# Nanobody variants against a DUF2188 domain-containing protein

The target was a DUF2188 domain-containing protein from Bacillaceae.

Target sequence: MYVIARKINGKTEILKDTTSPSSKIFSDRSNAETFAKKLNVHTHSSKEWHVMETSSKQLKSIRS

Starting nanobody, numbered sequentially rather than by an antibody scheme: EVQVVESGGGLVQPGGSLRLSCAASGFTSTMFILLIGWYRQAPGNQHERVAIIILGFGGEYPDSVKGRFTISRDNAKNTGYLQMNSLKSEDTAVYYCATLVVIGPTDIDPYWGQGTQVTVSS

Computed backbone of the complex, before any changes:
């Protein structure tokens, strides 16, 4: 599974879903890459978003 | 179709305040605003980004407005706000709101408002 992430002050921030603190999750890397590119057009490069491969175990570790 | 409308511009004295609003409409049940941004353009200048807010995070600002401008959002109303304090003559510009809207599981599109004039003059 894939998420869209960035690093801010040494911390990883993961793009959120509409309904909760849950991360926005992609099953297809190509779709995640296209989404991140569109997002970066509208944000500054110093806070660039990128695709990160992850698992449910890793996502729970980051959230806890 | 998603539509974006700015309001709240006007004439204000230096040191004054204005609050801009950015109302978005035309959403289906699966659409939501991921990012709200405020941009400005004075005659003869390029567009300058003055505030950006991404769902779930705080506002981001260039040094030119940091500490004076505050972006916020009301997700239930699909509305963004720009509070502008301690206004200076160099803040005079047309201010534009842009929204980046999630329109499908993997699709996002930008929608711009028409602009609202802010004039800071004694």
């Amino acid at each position: 599974m894939y998420v869209i992430a960035r690093k801010i002050n040494g911390k990883t921030e993961i793009l959120k879903d509409t309904t909760s603190p849950s991360s926005k999750i992609f099953s297809d890397r190509s779709n995640a890459e296209t989404f991140a590119k569109k997002l970066n057009v509208h944000t500054h490069s110093s806070k660039e978003w990128h695709v990160m491969e992850t698992s449910s175990k890793q996502l729970k570790s980051i959230r806890s | 179709e998603v539509q974006v409308v700015e309001s709240g511009g006007g004439l204000v004295q230096p040191g004054g305040s204005l609050r801009l609003s950015c109302a978005a409409s035309g959403f289906t049940s699966t659409m939501f605003i991921l990012l709200i941004g405020w941009y400005r353009q004075a005659p003869g200048n390029q567009h300058e980004r003055v505030a950006i807010i991404i769902l779930g995070f705080g506002g981001e600002y260039p040094d030119s407005v940091k500490g004076r401008f505050t972006i916020s959002r009301d997700n239930a109303k699909n509305t963004g706000y720009l509070q502008m304090n301690s206004l200076k003559s160099e803040d005079t510009a047309v201010y534009y709101c842009a929204t980046l809207v999630v329109i499908g599981p993997t699709d996002i599109d930008p929608y711009w408002g028409q602009g609202t004039q802010v004039t800071v003059s004694s």

All structures and mutation effects were inferred from computational predictions, not measured.

## Step 1: L34A/F57Y/E60L

In CDR1, L34 lay against target L15 and F35. In CDR2, F57 touched target E13 and W49, and E60 formed a salt bridge with target R6. When tested, the triple mutant was predicted to fall far behind the starting design, which remained the incumbent. No reliable pose emerged. Shortening L34 may have removed hydrophobic packing, but the three effects could not be separated.

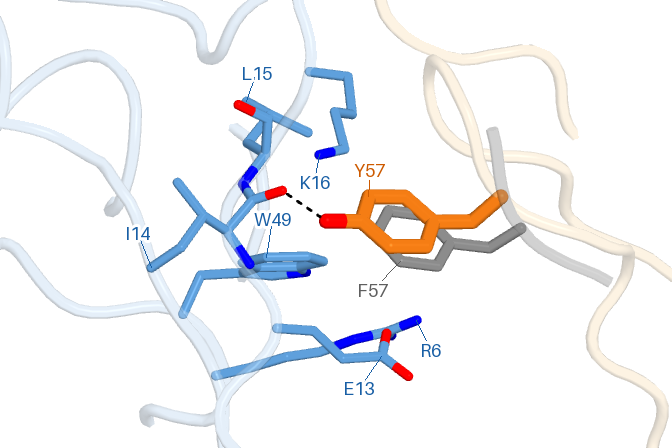
F57Y near target E13, K16 and W49, with the old side chain gray, the new one orange and target residues blue. Throughout, dashed lines are the polar contacts of just the one model drawn; a bond that most other predictions lack is treated as absent in the text.

## Step 2: L35I

L35 in CDR1 rested on target T43. The L35I variant's predicted binding was on par with the incumbent's, so leucine stayed. Isoleucine only grazed target L39 and T43, and binder F57 lost contact with target W49. A hydrophobic residue of the same size seemed tolerable here.

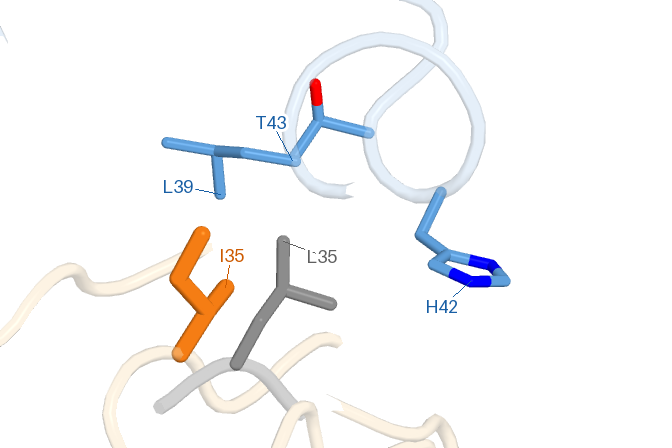
L35I beside target L39, H42 and T43.

## Step 3: L100Y/P105Q/T106K

In CDR3, L100 touched target L39 and H42, the P105 backbone hydrogen-bonded to target K24, and T106 met target F26 and N31. Swapping in L100Y/P105Q/T106K left a weaker predicted binder, which was dropped. Its placement was too uncertain to show whether added bulk, a looser loop or the positive charge was responsible.

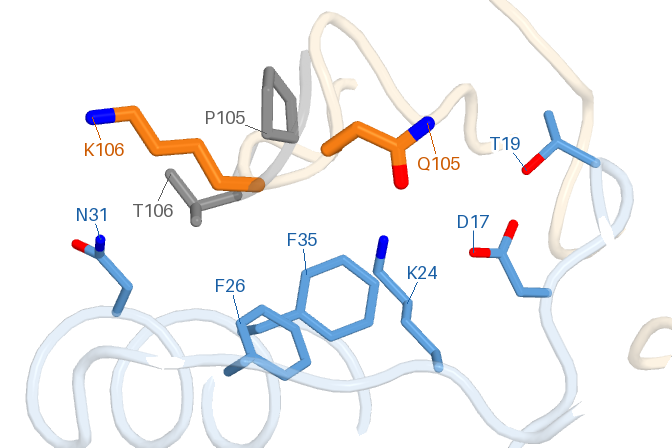
P105Q and T106K near target K24, F26 and N31.

## Step 4: F32R

F32 in CDR1 contacted target T18. Swapped into the incumbent, F32R boosted predicted binding and was carried forward. Arginine kept the T18 contact. Binder L34 also reached target T18, while target H42 gained packing from binder L35 and a hydrogen bond from framework Y39 but lost binder P110. Arginine may suit this polar spot better than phenylalanine, although the benefit could have been indirect.

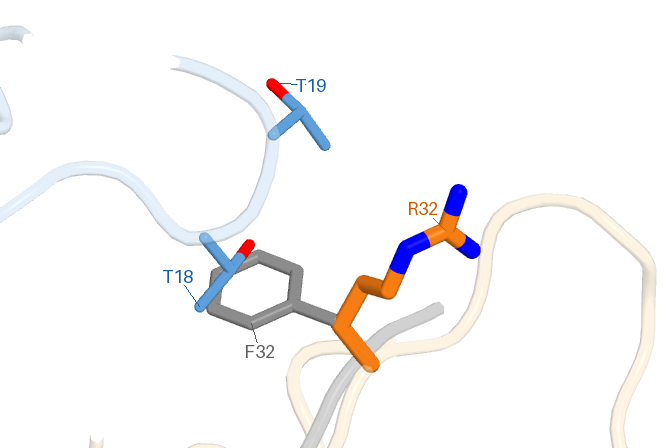
F32R beside target T18 and T19.

## Step 5: L55S

L55 in CDR2 also leaned on target T18. L55S came out level with the incumbent in the prediction and was not kept. Serine barely reached T18, and binder L34 and V102 lost contact with target L15 and T18, respectively. Leucine's hydrophobic bulk apparently contributed little here.

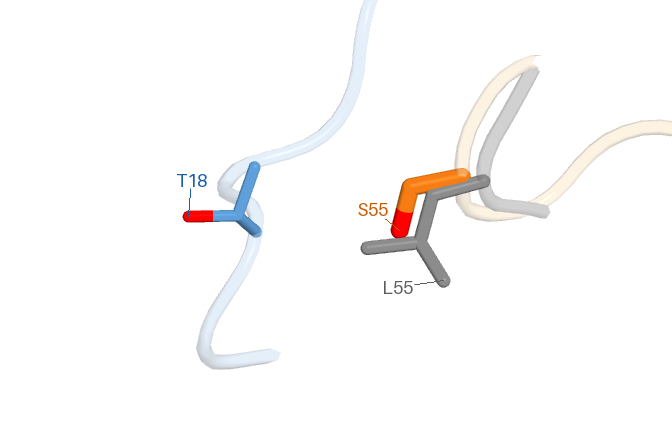
L55S beside target T18.

## Step 6: E60L

E60 in CDR2 paired with target R6 and lay against target K47. For E60L alone, computed binding matched that of the incumbent, which stayed. Leucine traded the salt bridge for packing on target I8, while several binder contacts shifted from target H42 toward T43 and H44. The salt bridge looked replaceable, suggesting that E60L alone did not explain step 1.

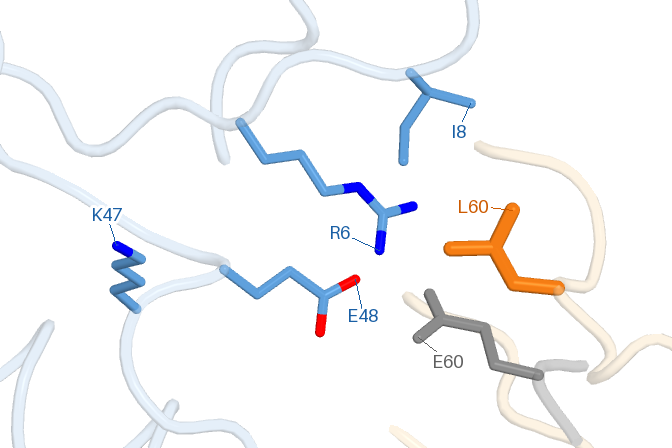
E60L among target R6, I8, K47 and E48.

## Step 7: S29A/G58A/I108P

S29 in CDR1 and G58 in CDR2 had no stable target contacts. I108 in CDR3 touched target F35 and K38, with a backbone hydrogen bond to the latter. Swapping in all three mutations left an equally good predicted binder, and none was kept. Proline preserved those contacts, and neither alanine engaged the target. Gains, including a salt bridge from binder D107 to target K38, may have offset losses such as binder T106's packing.

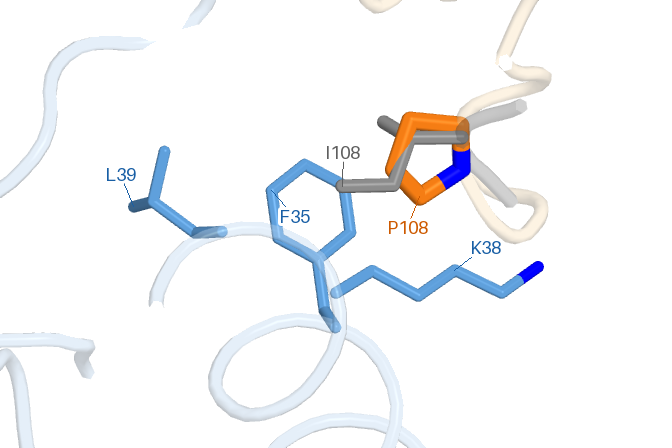
I108P beside target F35, K38 and L39.

## Step 8: I108A

I108, still against target F35 and K38, was next shortened to alanine. The change improved modelled binding and entered the incumbent. Alanine retained the F35 contact and the backbone hydrogen bond, while target K38 gained packing from binder L100 and a salt bridge from binder D107. A small side chain perhaps let CDR3 settle around the lysine. The bridge alone was an incomplete explanation, since it had also appeared in step 7.

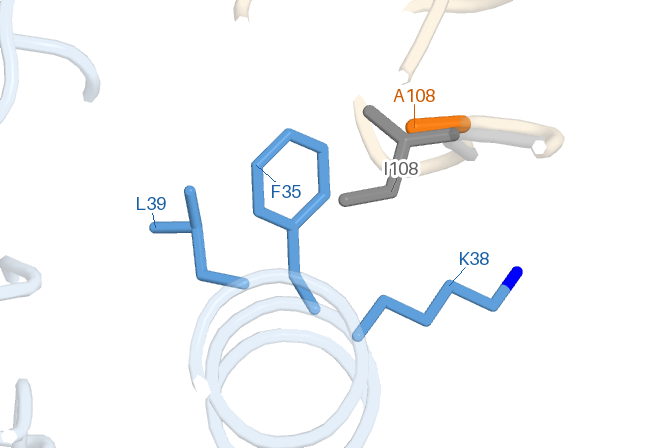
I108A beside target F35, K38 and L39.

## Step 9: P110D

P110 in CDR3 had no persistent target contact in the incumbent. When tested, P110D was predicted to come out ahead, and it was adopted. Aspartate touched and hydrogen-bonded to target H42. Binder D109 gained a salt bridge to target K38, and binder L100 and V102 reached target H42 and F35, respectively. A polar partner for the histidine and a less constrained backbone may both have helped.

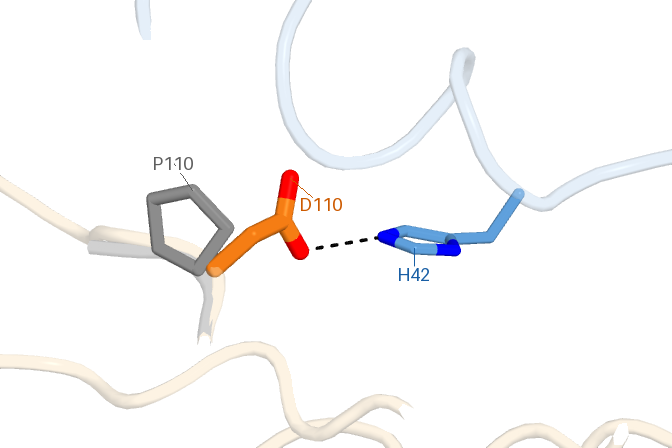
P110D beside target H42.

## Step 10: L35S/V102A/D110P

L35 in CDR1 and D110 in CDR3 both engaged target H42, while V102 in CDR3 spanned target T18 and F35. This variant's predicted binding was far weaker than the incumbent's, and it was discarded. Serine hydrogen-bonded to H42, but proline lost that residue and alanine lost F35. Framework R49 also let go of target H42. Reversing step 9 probably contributed, although each mutation's share was unresolved.

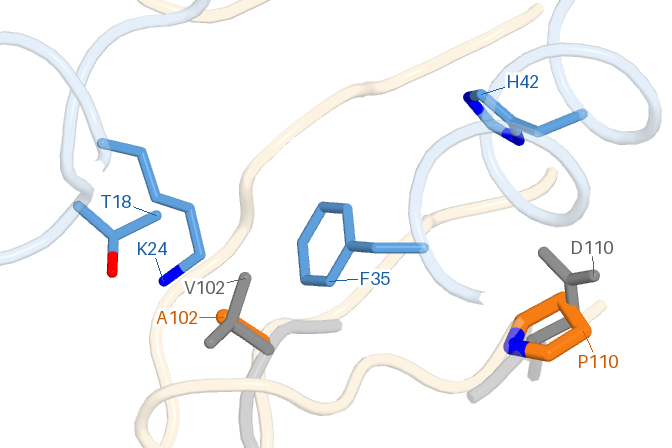
V102A and D110P with target T18, K24, F35 and H42.

## Step 11: L100R

L100 in CDR3 nestled against target K38, L39 and H42. Swapping in L100R left a far weaker predicted binder, so leucine was retained. There was no dependable pose to inspect. Plausibly, a long cationic side chain fitted poorly against hydrophobic L39 and was repelled by K38.

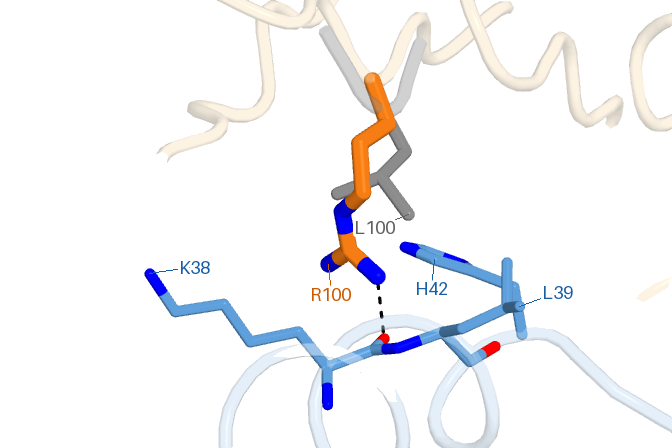
L100R near target K38, L39 and H42.

## Step 12: I52N

I52 in CDR2 covered target H42 and T43. Introduced into the incumbent, I52N impaired computed binding and was rejected. Asparagine hydrogen-bonded to the H42 backbone but lost isoleucine's packing, and binder R49 and L100 lost their contacts with that histidine. The new bond apparently just replaced one from R49, leaving the lost packing uncompensated.

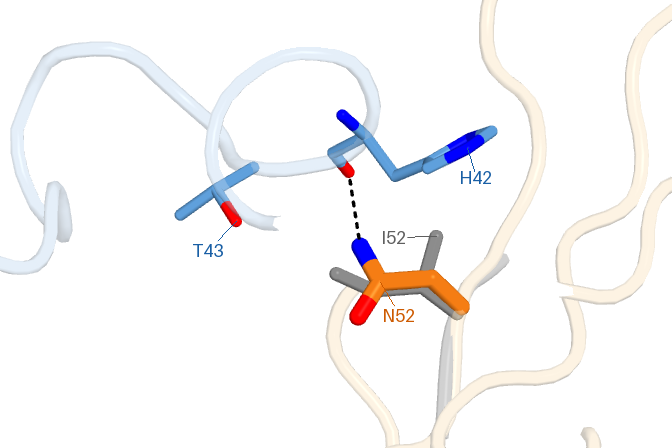
I52N beside target H42 and T43.

## Step 13: T106I

T106 in CDR3 sat against target F26 and N31. T106I was predicted to finish level with the incumbent, so threonine stayed. Isoleucine touched the same residues, and framework Y39 added packing on target H42. Neither threonine's hydroxyl nor extra hydrophobic surface seemed decisive.

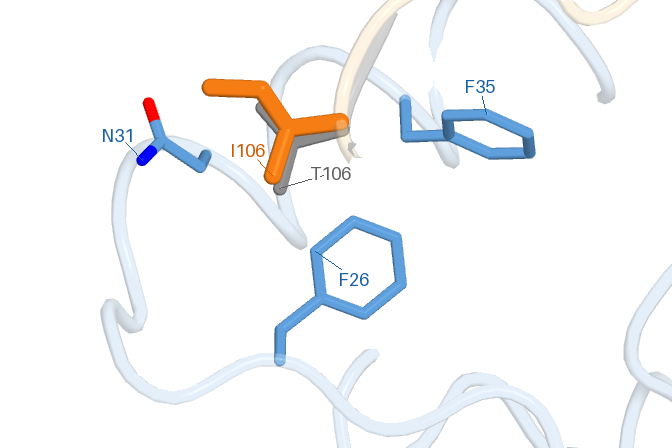
T106I near target F26, N31 and F35.

## Step 14: E60D

E60 in CDR2 still formed its salt bridge with target R6. Modelled binding of the E60D variant was comparable to the incumbent's, and glutamate remained. The shorter acid paired with target K47 instead, while binder L100 lost target H42. Together with step 6, this suggested a permissive position with alternative partners nearby.

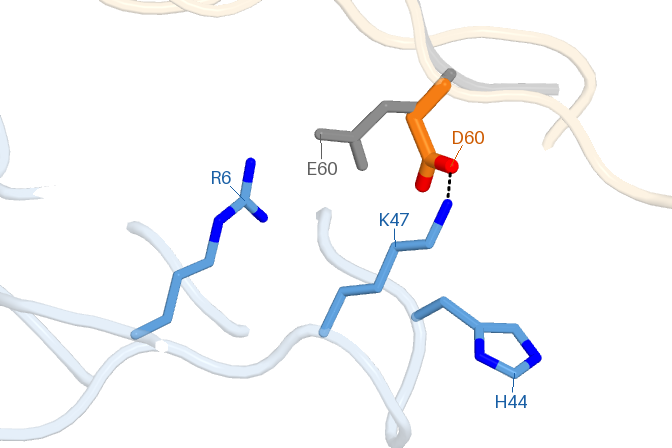
E60D among target R6, H44 and K47.

## Step 15: L34K/Y61F/D109P

L34 in CDR1 contacted target L15, T18 and F35, Y61 in CDR2 brushed target H44, and D109 in CDR3 paired with target K38. Swapping in these mutations gave a much weaker predicted binder, which was set aside. Lysine kept L15 and hydrogen-bonded to the target K16 backbone but lost T18 and F35. Phenylalanine still brushed H44, and proline gave up the salt bridge. Charge in a hydrophobic patch and a looser hold on K38 were both plausible causes.

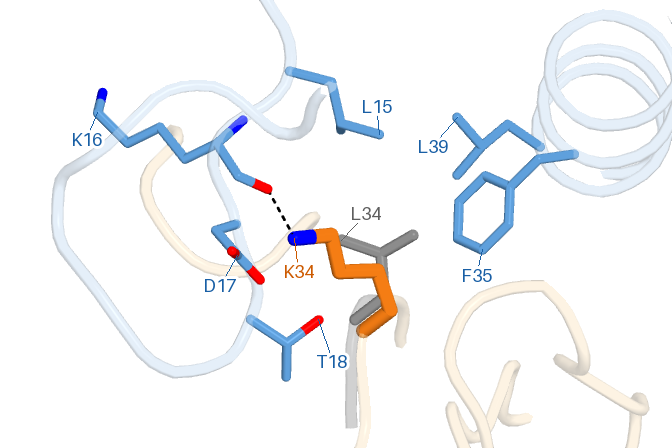
L34K near target L15, K16, T18 and F35.

## Step 16: L55H/G104S/T106E

L55 in CDR2 touched target T18. In CDR3, G104 had no stable contact, and T106 met target F26 and N31. Swapped in together, the mutations strengthened predicted binding and became the new incumbent.

Histidine kept T18, reached target K16 and hydrogen-bonded to the target D17 backbone. Glutamate kept threonine's packing and added hydrogen bonds to the backbone of target S27 and D28 and the side chains of S27 and N31. Serine made no lasting contact. The new polar bonds probably helped, which would fit the neutral results of L55S and T106I, but no mutation was isolated.

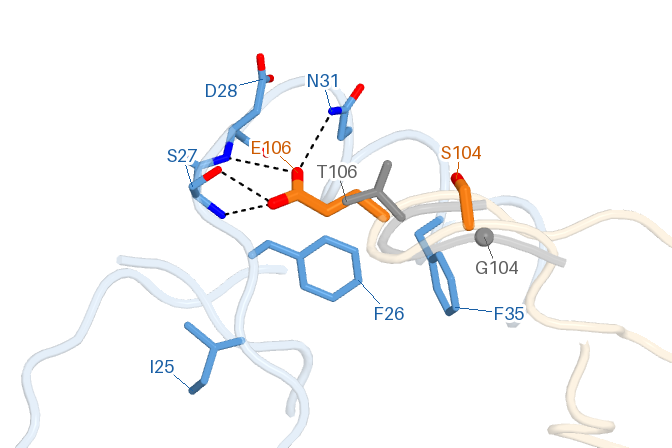
T106E and G104S near target F26, S27, D28 and N31.

## Step 17: L35F

L35 in CDR1 lay against target H42. When tested, L35F was predicted to trail far behind the incumbent and was not kept. The ring still touched H42, but binder Y39 lost its packing there, and binder I52 lost both target H42 and T43. Since isoleucine had been tolerated, the larger ring probably crowded its neighbours.

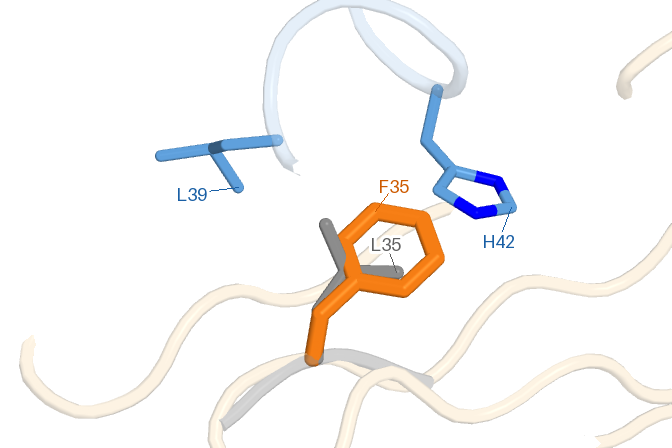
L35F beside target L39 and H42.

## Final design and target preferences

The best design carried F32R/L55H/G104S/T106E/I108A/P110D. Its predicted binding was far better than the starting nanobody's, and its interface was modelled with confidence.

Final sequence: EVQVVESGGGLVQPGGSLRLSCAASGFTSTMRILLIGWYRQAPGNQHERVAIIIHGFGGEYPDSVKGRFTISRDNAKNTGYLQMNSLKSEDTAVYYCATLVVISPEDADDYWGQGTQVTVSS

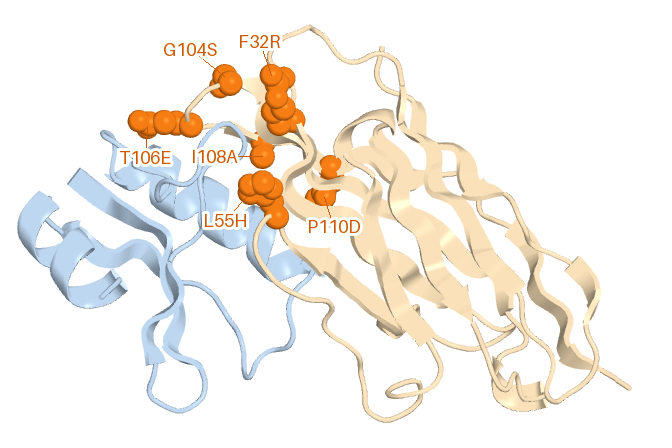
The final complex, with the target pale blue, the binder pale orange and side chains that differ from the start as orange spheres.

The predictions favored a binder that gripped the target helix bearing F35, K38, L39 and H42 with aliphatic side chains: leucine at binder positions 34, 35 and 100, isoleucine at 52, valine at 102 and a small alanine at 108. Polar partners surrounded these, with binder D107 and D109 pairing with target K38, and binder Y39, R49 and D110 hydrogen-bonding to target H42.

Along the target's loops, the predictions favored arginine at binder position 32 and, as part of a joint change, hydrogen-bonding histidine at 55 and glutamate at 106. Binder F57 covered target E13, K16 and W49, while binder position 60 accepted either acid or leucine.

The predictions argued against arginine at binder position 100, phenylalanine at 35 and asparagine at 52. Shrinking or charging L34 and placing proline at 109 also looked unfavorable, though only in combinations, and proline at 110 was less favored than aspartate.